Mutating a minibinder against dUTP diphosphatase

A tryptophan on a helix of the target, dUTP diphosphatase, was the landmark of the binding site, set among aliphatic side chains and charged neighbours. All structures and binding effects described here were inferred by computation, and none was measured.

The target sequence was: MLEQLKELLEMQRELDNAILKEHGNVYDRNIAEKNKISLLVELGEMMNELPTYFKHWKFTAENNREKALVEYVDALKFELSLFNYYKETVEYMNEYDNYDKLIKSTLKLSEVLLTCIICLSESEVKLSLEWLFNIGNYLGFTWEEIYNTYKKKNAVNYERLKNGY

The starting binder, 90 residues long, was: SPTSFDPAALARLREYAAILQRNPGDVISFAYLQVVLHRENERASRAIKALGPGSPEAAPYERTREKVAELRQAAQEGDHDRLGEILRSI

Structure prediction before any mutation:
Amino acid sequence: MLEQLKELLEMQRELDNAILKEHGNVYDRNIAEKNKISLLVELGEMMNELPTYFKHWKFTAENNREKALVEYVDALKFELSLFNYYKETVEYMNEYDNYDKLIKSTLKLSEVLLTCIICLSESEVKLSLEWLFNIGNYLGFTWEEIYNTYKKKNAVNYERLKNGY
Amino acid sequence: SPTSFDPAALARLREYAAILQRNPGDVISFAYLQVVLHRENERASRAIKALGPGSPEAAPYERTREKVAELRQAAQEGDHDRLGEILRSI
């Protein structure tokens, strides 16, 4: 997990730099604030694909797991972008966090989501990232699925940037 | 056996644990407890690295990391009685 996470952080740094260069921008606090909002939007879009978790008023709600995974990975992109901007490292994350370690005896999905969001700050972005992984684990996304989906989306984003989209 | 917990950090952990015992769904206290545990664990990990893992000087920091792991487990399981019990033992 850790080596692959380091790889994703570097891939996201390179993509962010390329996008900023294309628009003549620098990564500043305004961009960081926009990325926080974008992360929240992507978590909302993810949950819109998982109506069985909250739409108690619908008789025939169905989840779209594949599309939810795509939106989750979009949220992960913004989290990794913020992690890089706040100049954090993954040192010590291996020692107490493992993707499969969330034990859900009494935690609710709302508590997992809110913990990630509450910690989304310069001082706590490491913990926010860990709780984003806890969201993924709670929803049944495997690390392999997350990793492969990120790499696929990153490649598409580079192709669009090269073609001027 | 002594740990390296900052006394102010322990006081906060005990306060959040008491809130969670009375109100298990208090997500703010849960999140702040996670923050304090994370910070104490990182401080201990840095100290262990600097002093040498397994050295006598690192022992209180190693005990802190063990206690943090136990506290995290209890909190994530919602076992707030266990959480309080561990904190009383420190």
């Amino acid at each position: 997990m850790l080596e692959q996470l380091k790889e994703l952080l570097e891939m996201q740094r390179e993509l962010d730099n390329a996008i900023l260069k294309e628009h003549g921008n620098v990564y500043d606090r305004n961009i960081a604030e926009k990325n926080k909002i974008s992360l929240l939007v992507e978590l909302g879009e993810m949950m819109n694909e998982l109506p069985t978790y909250f739409k108690h008023w619908k008789f025939t709600a169905e989840n779209n797991r594949e599309k939810a995974l795509v939106e989750y990975v979009d949220a992960l992109k913004f989290e990794l972008s913020l992690f890089n901007y706040y100049k954090e490292t993954v040192e010590y994350m291996n020692e107490y966090d493992n993707y499969d370690k969330l034990i859900k005896s009494t935690l609710k999905l709302s508590e997992v989501l809110l913990t990630c969001i509450i910690c989304l700050s310069e001082s706590e972005v490491k913990l926010s990232l860990e709780w984003l992984f806890n969201i993924g684990n709670y929803l049944g996304f495997t690390w392999e699925e997350i990793y492969n989906t990120y790499k696929k989306k990153n490649a598409v984003n580079y192709e669009r940037l090269k073609n001027g989209y | 056996s002594p740990t390296s917990f900052d006394p102010a950090a322990l006081a906060r952990l005990r306060e959040y644990a008491a809130i969670l015992q009375r109100n298990p769904g208090d997500v703010i206290s849960f999140a702040y407890l996670q923050v304090v545990l994370h910070r104490e664990n990182e401080r201990a990990s840095r100290a262990i690295k600097a002093l040498g893992p397994g050295s006598p000087e690192a022992a209180p920091y190693e005990r802190t990391r063990e206690k943090v792991a136990e506290l995290r487990q209890a909190a994530q399981e919602g076992d707030h009685d266990r959480l309080g019990e561990i904190l009383r033992s420190i």

The binder's second helix laid Val27, Ala31 and Val35 along the target's Leu114, Ile118 and Leu127, with Phe30 and Gln34 against target Trp131. Binder Arg39, Glu42, Lys49 and Arg72 formed salt bridges. Each mutant was made from, and compared with, the best binder so far, called the template.

The mutant p.His38Asp + p.Glu42Arg was predicted to be neutral for binding. His38 had rested against target Lys126 and Leu127; aspartate paired with that lysine but lay near the negative target Glu124. Arg42 exchanged a salt bridge to target Lys126 for one to target Glu88, while remaining near the positive lysine. Attraction and repulsion may have cancelled, and the template was kept.

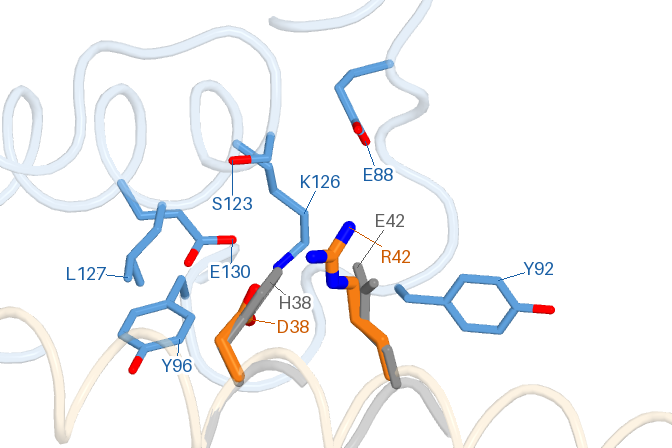
The p.His38Asp + p.Glu42Arg sites, with old side chains in gray, new ones in orange and target residues, including Glu88, Lys126 and Leu127, in blue. These views use one predicted model apiece and draw its polar contacts as dashes; some don't hold up in repeat predictions, and the text doesn't count them.

The p.Arg46Ile + p.Glu77Asp mutant was computed to bind about as well as the template and was not adopted. Isoleucine, like arginine, lay against target Tyr92, and aspartate preserved the hydrogen bond to the backbone of target Thr106. Both replacements apparently did the same work as the originals.

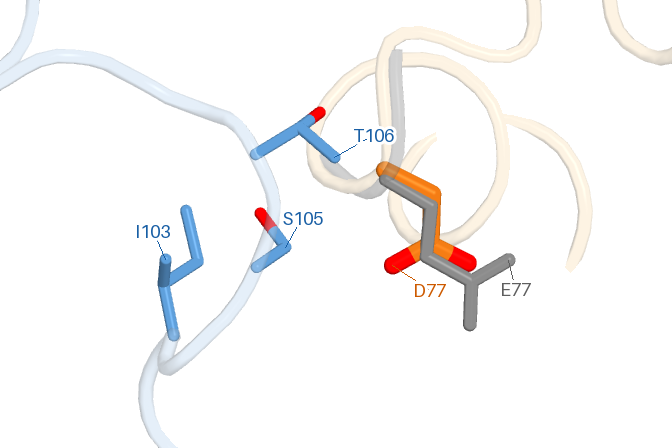
The p.Glu77Asp site beside target Ile103, Ser105 and Thr106.

The combination p.Val27Tyr + p.Ala31Ile + p.Asn41Gln + p.Arg46Tyr weakened predicted binding. Val27 and Ala31 had both met target Ile118, Arg46 had met target Tyr92, and Asn41 had no lasting partner. The mutant could not be placed reliably, so crowding around Ile118 by the larger side chains remained a conjecture.

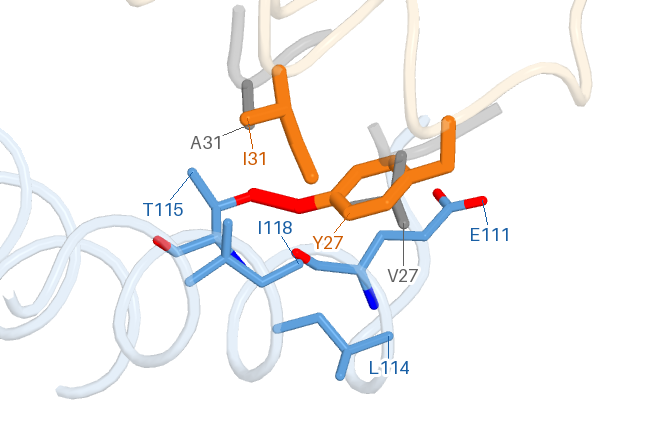
The p.Val27Tyr + p.Ala31Ile sites with target Glu111, Leu114, Thr115 and Ile118.

The p.Val35Trp + p.Glu42Gln mutant lost much of its predicted affinity. Val35 had fitted against target Glu124 and Leu127, where an indole ring may have been too bulky, and glutamine lacked the charge that had paired Glu42 with target Lys126. No dependable structure emerged to support either explanation.

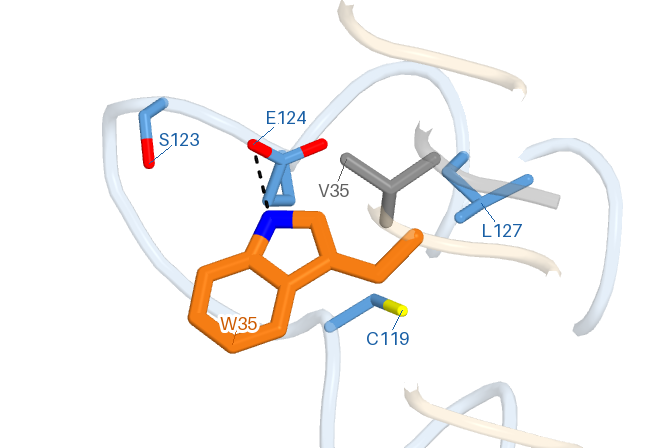
The p.Val35Trp site with target Cys119, Glu124 and Leu127.

In the p.Arg72Phe + p.Glu77Ser mutant, the modelled interaction was weakened. Phenylalanine could not replace the salt bridge from Arg72 to target Glu130, and serine may have missed the target Thr106 backbone. The new contacts were uncertain.

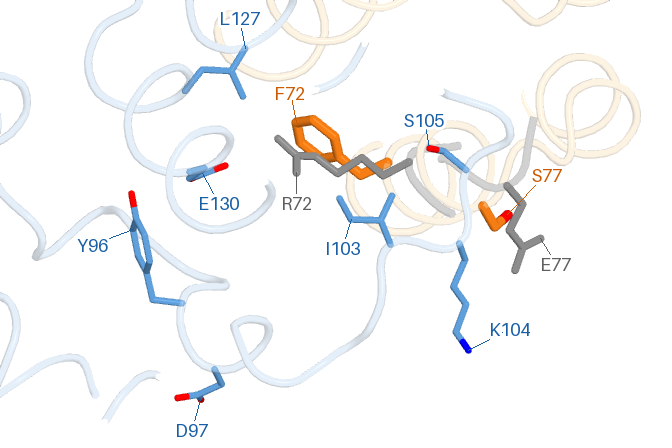
The p.Arg72Phe + p.Glu77Ser sites with target Ile103, Ser105 and Glu130.

The pair p.Val27Trp + p.Glu77Phe counted as a loss for predicted binding. Val27 had nestled among target Glu111, Leu114 and Ile118, possibly too tight a space for tryptophan, and a phenylalanine side chain could not hydrogen-bond to target Thr106. The binder's position was left unresolved.

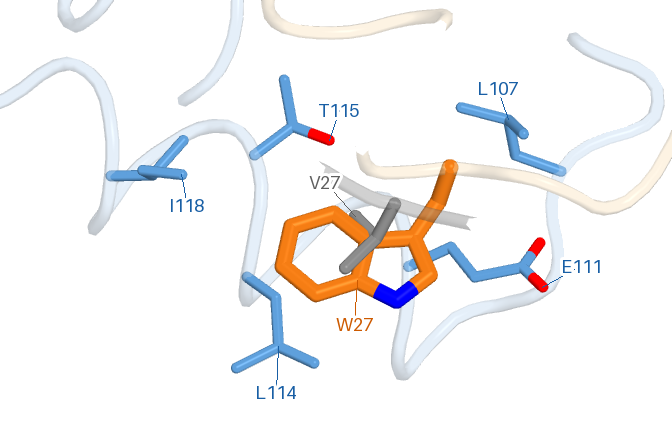
The p.Val27Trp site with target Leu107, Glu111, Leu114 and Ile118.

The p.Ala31Glu + p.Arg72Lys mutant was expected to bind far worse. Ala31 had touched target Ile118, and Arg72 had paired with target Glu130. Since lysine kept the positive charge, a carboxylate beside the hydrophobic isoleucine seemed the likelier cause, although the mutations were not separated and no trustworthy complex was obtained.

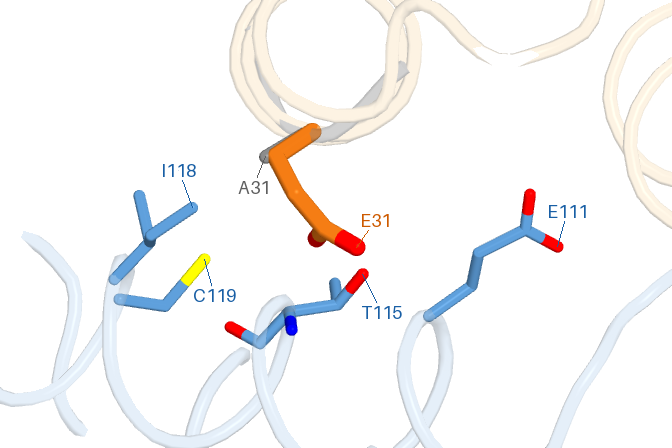
The p.Ala31Glu site, overlaid on the template's pose, with target Glu111, Thr115, Ile118 and Cys119.

The combination p.Val27Ile + p.Arg39Glu + p.Arg65His + p.Glu77Thr greatly weakened computed binding. Arg39 had formed a salt bridge with target Glu124, so reversing its charge plausibly turned attraction into repulsion. Arg65 had no regular contact, but the changes beside target Leu114 and Thr106 may have contributed. The mutant's geometry was too doubtful to tell.

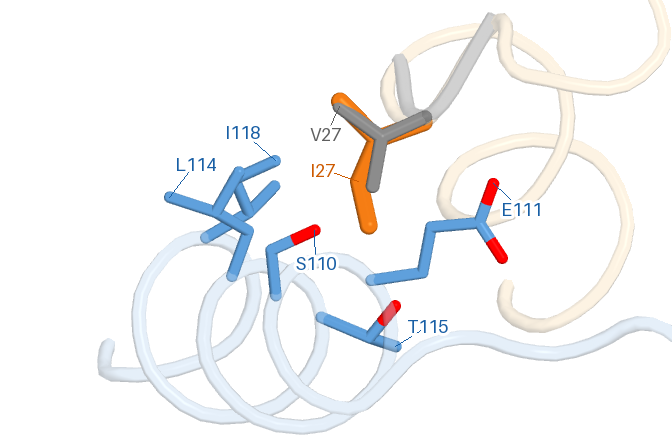
The p.Val27Ile site, overlaid on the template's pose, with target Glu111, Leu114 and Ile118.

The p.Gln34Met + p.Arg39Asn mutant lost predicted affinity. Gln34 had lain against target Trp131, and whether methionine did so could not be established. The short, neutral asparagine could not sustain the salt bridge to target Glu124, which offered one explanation.

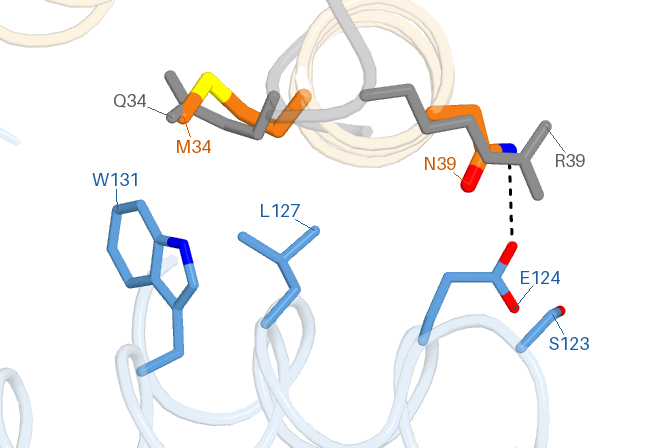
The p.Gln34Met + p.Arg39Asn sites with target Glu124, Leu127 and Trp131.

In the p.Val35Ile + p.His80Tyr mutant, the predicted interaction was strengthened, and it replaced the starting design as the template. Isoleucine kept valine's contacts with target Glu124 and Leu127 and also reached Cys119, suggesting room for an extra carbon where tryptophan may not have fitted. Tyr80 only grazed target Leu107, whereas histidine had no consistent partner. Elsewhere, binder Phe30 met target Thr115, binder Gln73 met target Ile103, and binder Gln76 gained a backbone hydrogen bond with target Ser105. Neither mutation could be credited alone.

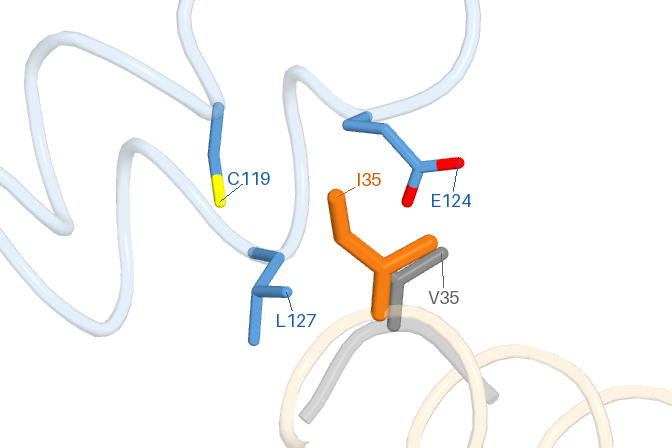
The p.Val35Ile site with target Cys119, Glu124 and Leu127.

The set p.Arg39Val + p.Asn41Lys + p.Glu42Asp + p.Ser45Pro was a heavy loss for predicted binding. In the template, Arg39 and Glu42 had paired with target Glu124 and Lys126, Asn41 had brushed target Glu95, and Ser45 had met target Tyr92. No reliable arrangement was found, but valine removed a pairing charge, and proline, lacking a backbone amide hydrogen, probably disturbed the helix.

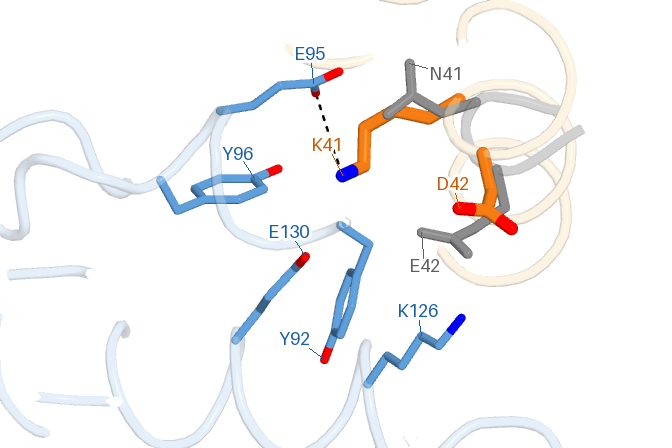
The p.Asn41Lys + p.Glu42Asp sites with target Tyr92, Glu95 and Lys126.

The p.Phe30Ile + p.His38Phe + p.Gln73Glu + p.Glu77His mutant was predicted to bind far better and became the template. Phe38 covered target Lys126 and Leu127 as histidine had, and its nonpolar ring may have better suited the leucine and the lysine's hydrocarbon stem. Ile30 gave up target Leu107, Thr115 and Trp131 for Glu111, which binder Val27 no longer touched. Glu73 stayed on target Ile103, His77 leaned on target Thr106 without the former hydrogen bond, and binder Gln76 settled against target Ser105. These contacts did not readily explain so large a gain, nor single out one mutation.

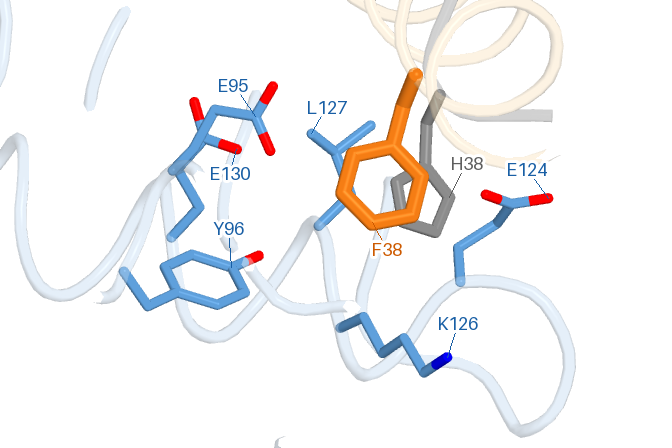
The p.His38Phe site with target Glu124, Lys126, Leu127 and Glu130.

The combination p.Phe38Arg + p.Ser45Gln + p.Glu73Leu + p.Gln76Arg weakened modelled binding. Gln76 had fitted against target Ile103, Ser105 and Trp131, hydrogen-bonding to Ser105 and, backbone to backbone, to Thr106. Arginine retained only a backbone bond with Ser105, while reaching target Leu102 and pairing with Glu130. Arg38 kept target Leu127 and paired with Glu124 but left Lys126. Leu73 lost target Ile103, Gln45 scarcely reached target Tyr92, and binder His77 gained a backbone hydrogen bond with target Thr106. The new salt bridges apparently did not repay the lost close fit.

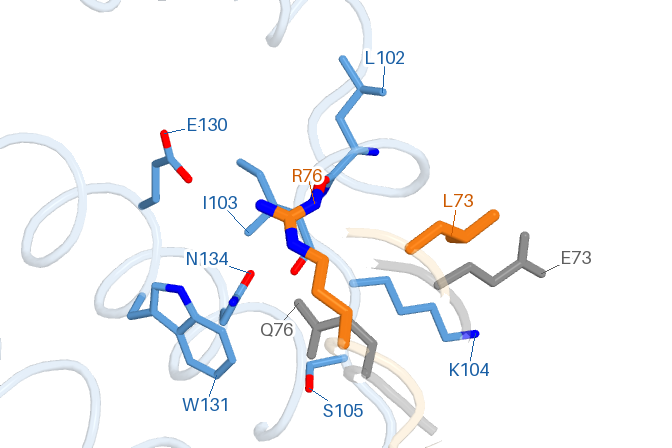
The p.Glu73Leu + p.Gln76Arg sites with target Leu102, Ile103, Ser105, Glu130 and Trp131.

The p.Gly25Tyr + p.Gln34Trp + p.Arg46Asp + p.His77Met mutant lost a great deal of computed affinity. Gly25, in a loop, had skimmed target Glu111; Gln34 and His77 had rested on target Trp131 and Thr106; and Arg46 had hydrogen-bonded to target Tyr92. Crowding at Trp131 or strain in the loop was plausible, but the mutant gave no credible complex to inspect.

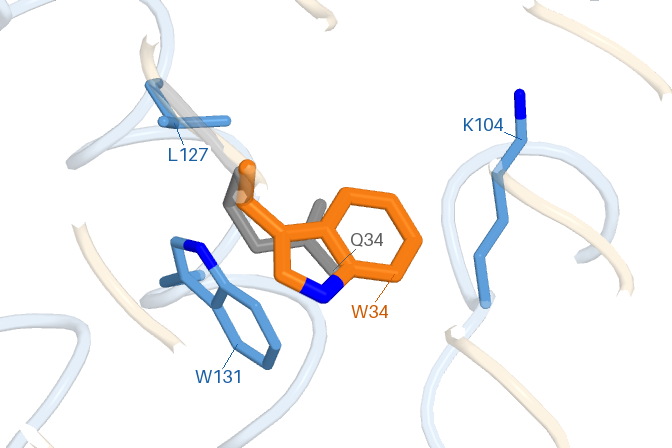
The p.Gln34Trp site with target Lys104, Leu127 and Trp131.

In the p.Val27Pro + p.Arg39Pro mutant, the predicted interaction was severely weakened. Val27 had covered target Leu114 and Ile118, and Arg39 had paired with target Glu124. The new placement was uncertain, but the prolines removed that charge and may have distorted the main binding helix.

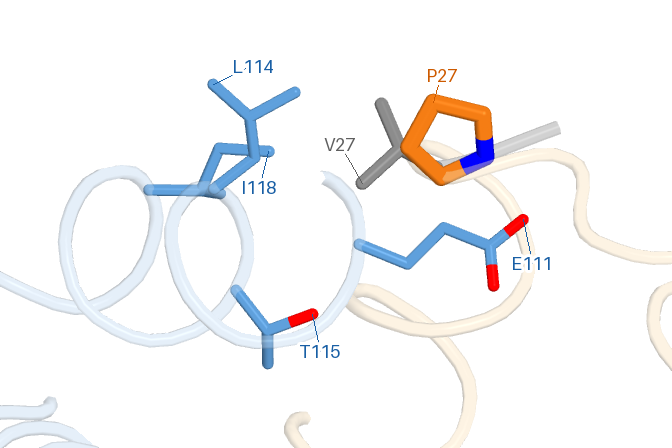
The p.Val27Pro site, overlaid on the template's pose, with target Glu111, Leu114 and Ile118.

The best design therefore carried p.Phe30Ile + p.Val35Ile + p.His38Phe + p.Gln73Glu + p.Glu77His + p.His80Tyr. It was predicted to bind far better than the starting binder, through a confidently modelled interface.

Its sequence was: SPTSFDPAALARLREYAAILQRNPGDVISIAYLQIVLFRENERASRAIKALGPGSPEAAPYERTREKVAELREAAQHGDYDRLGEILRSI

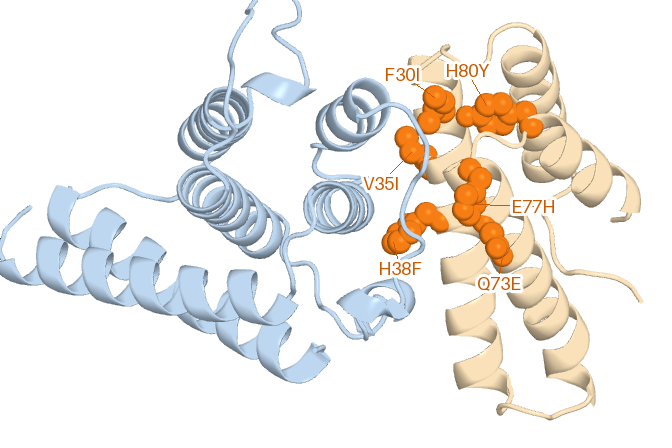
The final complex, with the target in pale blue, the binder in pale orange and side chains that differ from the start as orange spheres.

The predictions favored a second helix with compact nonpolar residues, Val27 and Ala31, over the target's Leu114 and Ile118 patch, followed by the larger hydrophobic Ile35 and Phe38 around target Leu127. They favored glutamines at binder positions 34 and 76 against target Trp131, the latter also hydrogen-bonding to the target loop at Ser105 and Thr106. Arg39 and Arg72 supplied charges complementary to target Glu124 and Glu130, and every mutant that replaced either fared worse. Binder positions 30, 42, 46, 73 and 77 accepted some substitutions. The predictions disfavored added bulk at positions 27, 31 and 34, tryptophan at 35, negative charge at 31 or 39, and proline in the binding helix. Because mutations were always made in groups, each of these preferences remained an inference.